Scientist: The target is FliW, a flagellar assembly factor from Bacillota. The site spans strands, neighbouring loops and a little helix, and the binder is an antibody Fv, numbered sequentially along each chain.

Target: MPEEQNIITFREGLPGLPELRKFTLVALQDSFLFYFLQSVEDDNTCFILINPFDLFPEYEFDLPEAEIKKVDGLSPEDLAFFCIVNASEGFKNATVNLLAPVIVNTVNKLARQVVLNDSRYSVRHPLPQIKERGEG

Starting binder: VH: QVHLQQSGAELMKPGASVKISCKATGYSFSDSIFEWVKQRPGHGLEWLGEIILLLFFVHYNEKFKGKATFTTDTSSNTAYMQLSSLTSEDSAVYYCSRKHTIPNKFYWGQGTSVTVSS VL: DIVMTQATPSIPVTPGESVSISCRSNKSLVNILGETYLYWFLQRPGQSPRLLIFRASNRQSGVPDRFSGSGSGTAFTLRISRVEAADVGIYFCLQRVSEPPTFGAGTKLELK

A model of the two together, with the target as the first chain:
């Protein structure tokens, strides 16, 4: 059972899933990079999140103050940042949505997915993949 | 119980490449994390990177990107690390480590000593 | 990179004594989940590292009760009550809160 303090609330849900508002956040095996975001309201809905700044050192953006206010935040320093991994075509073809980060207010656990207005970033950025021995 | 058996010691010339193996024996779980750690006398331990098998994911410490390359052979439960363009700074003991799916169990190989003659 | 500092490189000890080993970080090791990602390892002479303490204060299975971890944020302590000869070796702290995971330089525990 996740601790009550790990409940993340999306006031407006996620884009395309407005009815799913409460999620638990669990790190993958004490990983510093990967997390599972599991819907409390639908057992069949789970997202894989990454910490994008640890994986992509040049990832950066200016977050509009209006978006910070929508999670009752005062400044970007109160926020944690994640990006959603898309594995719909399997993990060997997984991508990450760098254009639409998820912001989480670390104090109150309110969250929101924010679509950036920034042409540098893709919704389908490739993840680094391991090579099998004998695979090219 | 998992055992990690690493390949034997290597004596190498500068500029060469070396490939170190780490074979897991016992039950193997595809949701494990393999990690590589470098230990030089007087320099402590340095994390080189990780493989997350469930996600087909590899991540390198930026300091070692281009120096170390990780591969796997899932049919033999073996992880590999290749070190390229060897210099004397690559002389170290290299450990593989596997984090079990049950939290907080770490398995370490016995270490592989690589010595690069100057 | 998060810098992990073990200021004391060596501690001489007599069996039966209690000892404390310190580790400090230059950034908080608390993640979004409120957990502190600080780990303690022991490397005995001629052996691979062995996990003792995970997430600052949790003892790994099979580690005697005389080992305990404490601390929060940026300052951490490994305490060993009633030190035994088998406790000789180098103790490392490790952070796993952000990339890259980084180790302290180690503190060697030696018998007097």

Colleague: All structures and outcomes here are computed, so they would need checking by experiment.

Scientist: Heavy-chain Leu53 has no steady target contact. Is Leu53Tyr predicted to help or harm binding?

Colleague: Neither, really. Tyrosine finds no lasting partner either, which probably explains it. The starting design remains our template, the best so far.

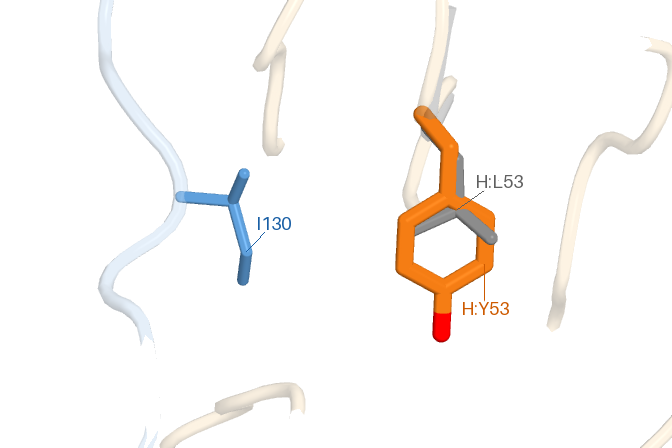
Heavy-chain Leu53Tyr with target Ile130, showing the old side chain in gray, the new in orange and the target in blue. Dashes in these pictures mark polar contacts in a single prediction; the text counts only contacts that most of the models share.

Scientist: Light-chain Ile32 rests against target Ala80, Phe82, Val104 and Thr106. How does Ile32Arg compare with the template in predicted affinity?

Colleague: It falls short. Arginine cannot be placed reliably, but a charge probably suits this largely hydrophobic patch poorly.

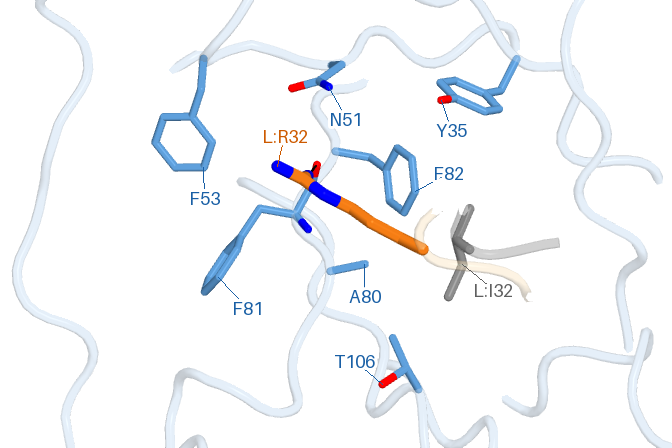
Light-chain Ile32Arg with target Ala80, Phe82 and Thr106.

Scientist: Light-chain Glu99 lies against target Phe32 and Asp54. I only have budget for expected improvements. Does Glu99Gly qualify?

Colleague: It qualifies; predicted binding rises, making this the template. The glycine backbone hydrogen-bonds to target Asp54, whose own backbone bonds to heavy-chain His59. Heavy-chain Glu62 and Thr71 also reach target Pro57 and Lys131, respectively. Removing a side chain may relieve crowding, along with repulsion between two acids.

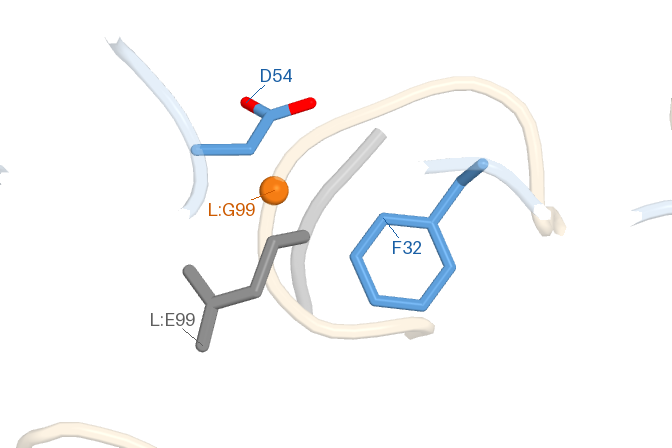
Light-chain Glu99Gly with target Phe32 and Asp54.

Scientist: Heavy-chain Val58 touches target Pro128, Gln129 and Ile130. Does Val58His make the modelled binder stickier?

Colleague: No, it is predicted to be less sticky. Histidine keeps those contacts and adds hydrogen bonds to the target backbone at Gln129 and Ile130, but heavy-chain Thr71 loses target Lys131. A compact, nonpolar residue may fit this loop better.

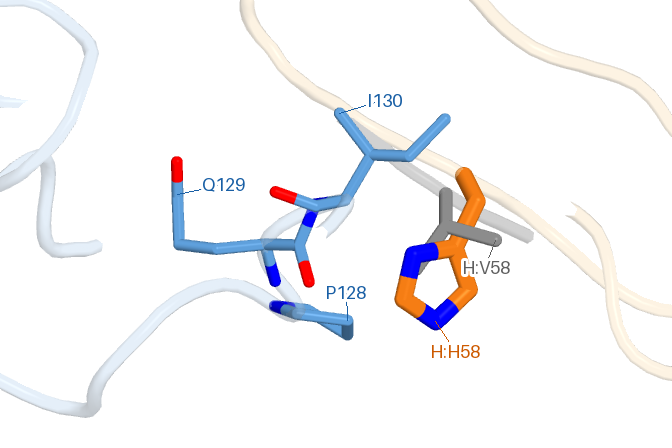
Heavy-chain Val58His with target Pro128, Gln129 and Ile130.

Scientist: Heavy-chain Thr101, in CDR-H3, contacts target Gln29. Does Thr101Ile do anything to predicted binding?

Colleague: Not really. Isoleucine meets target Leu28, and its backbone and that of heavy-chain Ile102 hydrogen-bond to target Gln29. The contacts don't explain why this brings no gain.

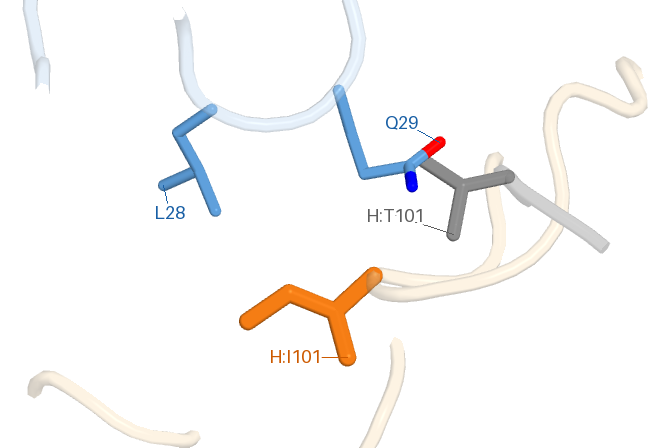
Heavy-chain Thr101Ile with target Leu28 and Gln29, the old binder overlaid on the new pose.

Scientist: Light-chain Leu33 sits against target Asn6, Leu25, Val26 and Ala27. Tell me plainly whether Leu33Pro helps or harms.

Colleague: It harms predicted binding. Of those target residues, proline keeps only Leu25, and heavy-chain Thr72 loses its backbone bond to target Lys131. Proline probably lacks the reach to cover this strand and may distort CDR-L1.

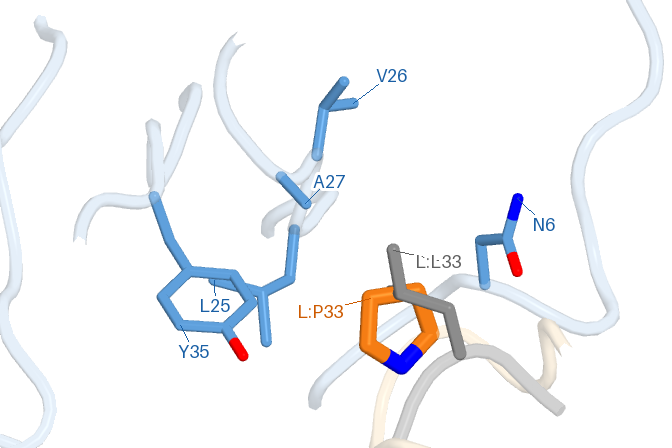
Light-chain Leu33Pro with target Asn6, Leu25, Val26 and Ala27.

Scientist: Target Asp30 touches light-chain Tyr37 and forms a salt bridge with light-chain Arg55. How does Tyr37Ser + Arg55Trp compare with the template?

Colleague: It matches closely in predicted affinity, so the template stays. Serine has no steady contact and tryptophan only grazes target Asp30, while light-chain Ile32 and Leu33 pick up target Tyr35. The salt bridge may be dispensable, or the new packing may compensate.

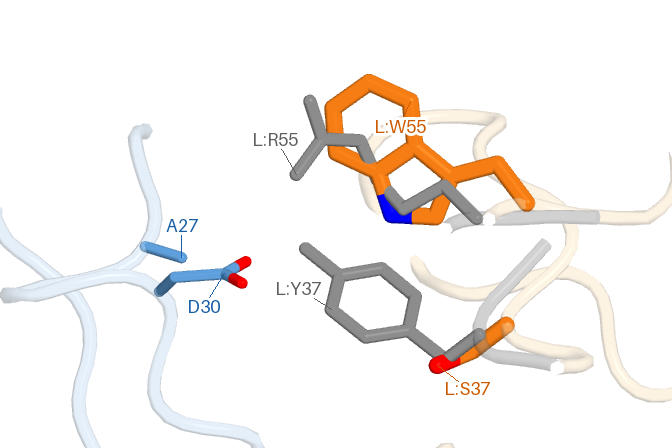
Light-chain Tyr37Ser + Arg55Trp with target Ala27 and Asp30.

Scientist: Heavy-chain Phe57 nestles among target Leu33, Phe34, Leu55 and Pro128, and light-chain Gly99 bonds to target Asp54. Does heavy-chain Phe57Met + light-chain Gly99Leu earn a place in my budget?

Colleague: It doesn't; predicted binding drops sharply. Neither new residue can be positioned with confidence. Losing an aromatic ring from a hydrophobic cluster could hurt, as could crowding the glycine's space, but this candidate cannot separate them.

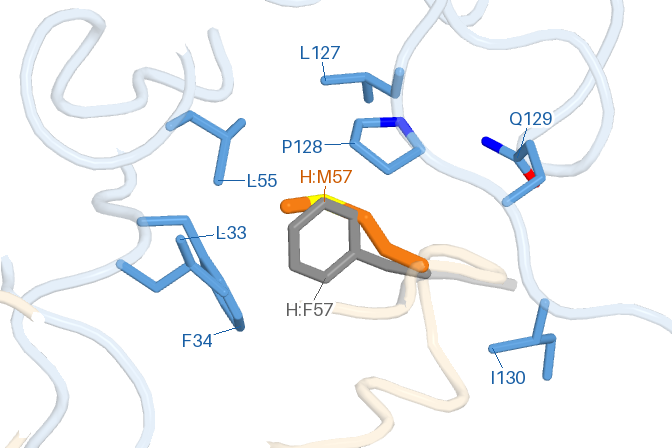
Heavy-chain Phe57Met with target Leu33, Phe34, Leu55 and Pro128.

Scientist: Heavy-chain Val58 lies along target Pro128 to Ile130, while light-chain Ser98 brushes target Phe32 and Asp54. Is heavy-chain Val58Thr + light-chain Ser98Leu expected to be stickier?

Colleague: No, less sticky in the prediction. Threonine loses target Pro128, and leucine only skims target Phe32, Asn51 and Asp54. Polarity in place of valine may again be unwelcome, though either mutation could be responsible.

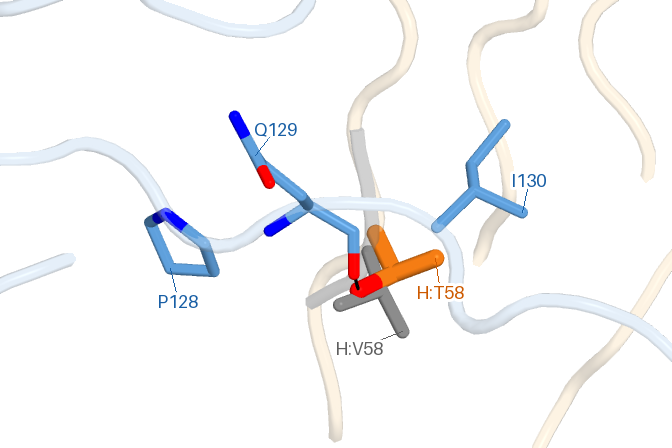
Heavy-chain Val58Thr with target Pro128, Gln129 and Ile130.

Scientist: Light-chain Leu33 covers target Asn6 and Leu25 to Ala27, and light-chain Arg55 pairs with target Asp30. Does Leu33Gln + Arg55Asn have any effect?

Colleague: Yes, it weakens computed binding. Glutamine touches target Leu25 and Val26 and hydrogen-bonds to the strand's backbone, while asparagine loses the salt bridge. Since an earlier candidate tolerated losing that bridge, I suspect the missing hydrophobic leucine, though neither mutation is isolated.

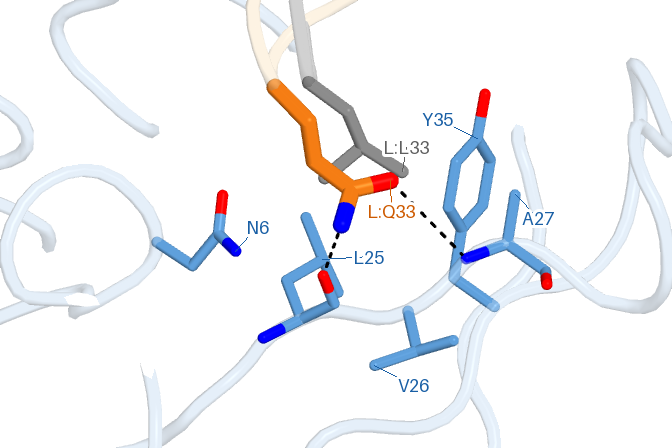
Light-chain Leu33Gln with target Leu25, Val26 and Ala27.

Scientist: Heavy-chain Ile33, in CDR-H1, leans on target Gln29. Does Ile33Phe help or harm?

Colleague: Neither; predicted binding is about level. The larger ring also reaches target Leu28, but heavy-chain Thr71 loses target Lys131, perhaps offsetting that.

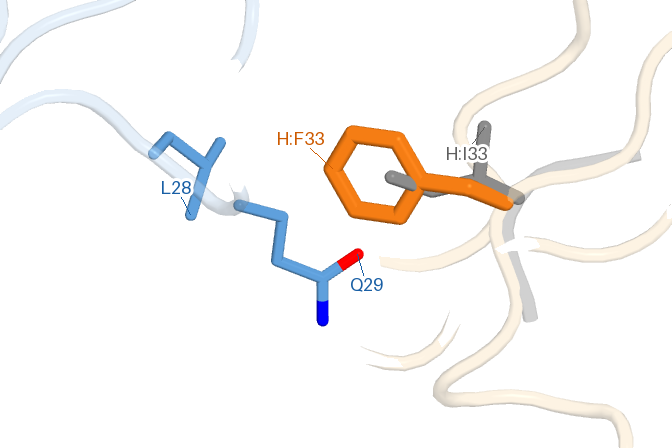
Heavy-chain Ile33Phe with target Leu28 and Gln29.

Scientist: Heavy-chain Lys99 bonds to the backbone of target Gln29 and touches target Asp30; heavy-chain Pro103 has no stable contact. How does Lys99Arg + Pro103Glu measure up?

Colleague: It outperforms the template in predicted affinity and replaces it. Arginine hydrogen-bonds to the backbones of both target residues. Target Gln29 also bonds to the new glutamate's backbone and heavy-chain Asn104, while losing heavy-chain Ile33 and Thr101. Heavy-chain Phe106 and light-chain Tyr39 settle against target Asp30. Arginine's broader hydrogen-bonding group may help, as may freeing the backbone from proline; the credit belongs to the pair.

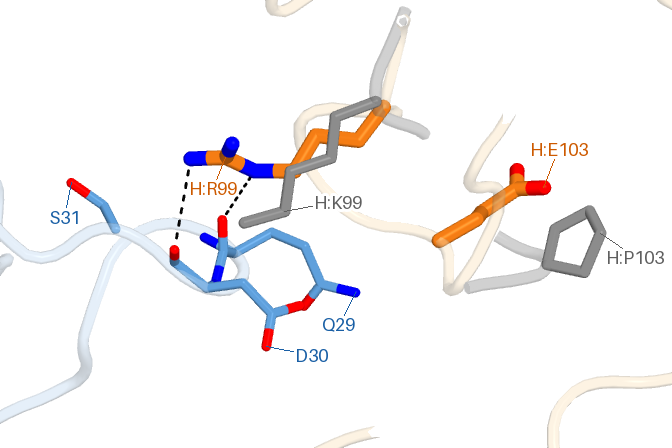
Heavy-chain Lys99Arg + Pro103Glu with target Gln29, Asp30 and Ser31.

Scientist: Heavy-chain Ile102 grazes target Gln29, and light-chain Gly99 bonds through its backbone to target Asp54. Is heavy-chain Ile102Asn + light-chain Gly99Lys worth funding?

Colleague: No; predicted binding falls steeply. Asparagine remains marginal. Lysine contacts target Phe32 and bonds to target Asp54, but heavy-chain His59 loses target Asp54 and Leu55, and heavy-chain Arg99 loses its bond to target Asp30. Bulk replacing glycine may disrupt the interface despite a complementary charge, although asparagine could contribute.

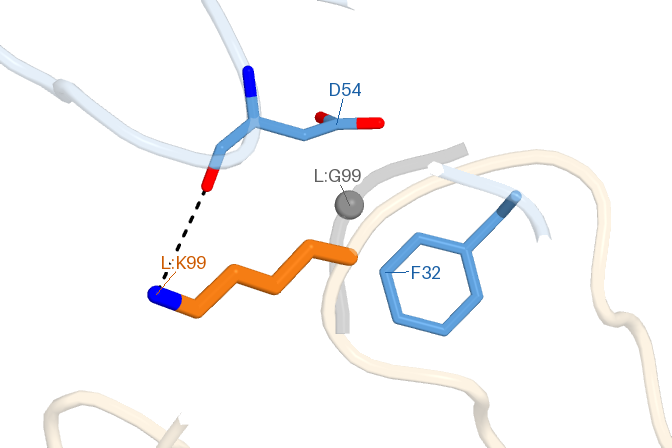
Light-chain Gly99Lys with target Phe32 and Asp54.

Scientist: Heavy-chain Arg99 bonds to the target backbone at Gln29 and Asp30; light-chain Ile32 now touches target Leu25, Tyr35, Phe82 and Thr106. Does heavy-chain Arg99Lys + light-chain Ile32Phe make the modelled binder stickier?

Colleague: No, it is computed to be less sticky. Lysine hardly reaches arginine's partners. Phenylalanine adds target Ala80, but light-chain Leu33 loses target Val26 and Ala27. Lost hydrogen bonds, crowding by the ring, or both could explain it.

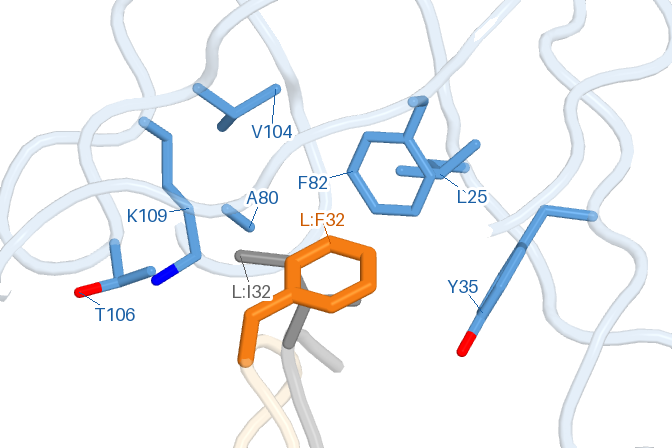
Light-chain Ile32Phe with target Leu25, Tyr35, Ala80, Phe82 and Thr106.

Scientist: Which candidate is best overall?

Colleague: The one carrying light-chain Glu99Gly and heavy-chain Lys99Arg + Pro103Glu. It is predicted to bind far better than the start, with moderate confidence in its interface.

Its sequence: VH: QVHLQQSGAELMKPGASVKISCKATGYSFSDSIFEWVKQRPGHGLEWLGEIILLLFFVHYNEKFKGKATFTTDTSSNTAYMQLSSLTSEDSAVYYCSRRHTIENKFYWGQGTSVTVSS VL: DIVMTQATPSIPVTPGESVSISCRSNKSLVNILGETYLYWFLQRPGQSPRLLIFRASNRQSGVPDRFSGSGSGTAFTLRISRVEAADVGIYFCLQRVSGPPTFGAGTKLELK

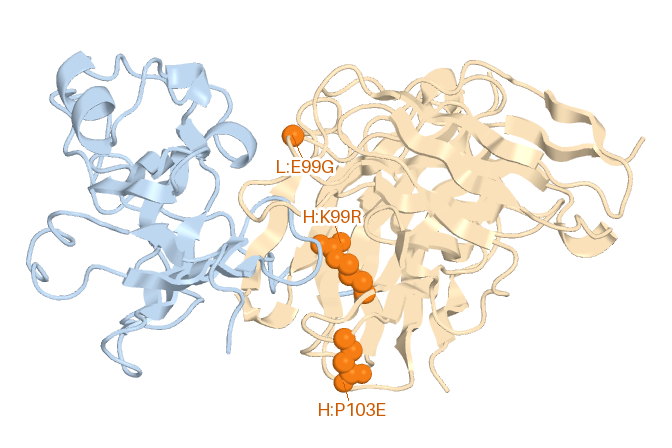
The final complex, with the target pale blue, the binder pale orange and side chains differing from the start as orange spheres.

Scientist: What does this target want from a binder?

Colleague: The predictions favor hydrophobic coverage in two places: aliphatic light-chain Ile32 and Leu33 on the target's strands, and aromatic heavy-chain Phe57 with compact Val58 around target Phe34 and Pro128 to Ile130. At target Gln29 and Asp30, they favor hydrogen bonds from heavy-chain Arg99 together with Glu103. Beside target Asp54, they favor tiny light-chain Gly99. They argue against bulk there, and against charge, polarity or proline at the hydrophobic positions, even when hydrogen bonds are gained, though several of these lessons rest on paired mutations.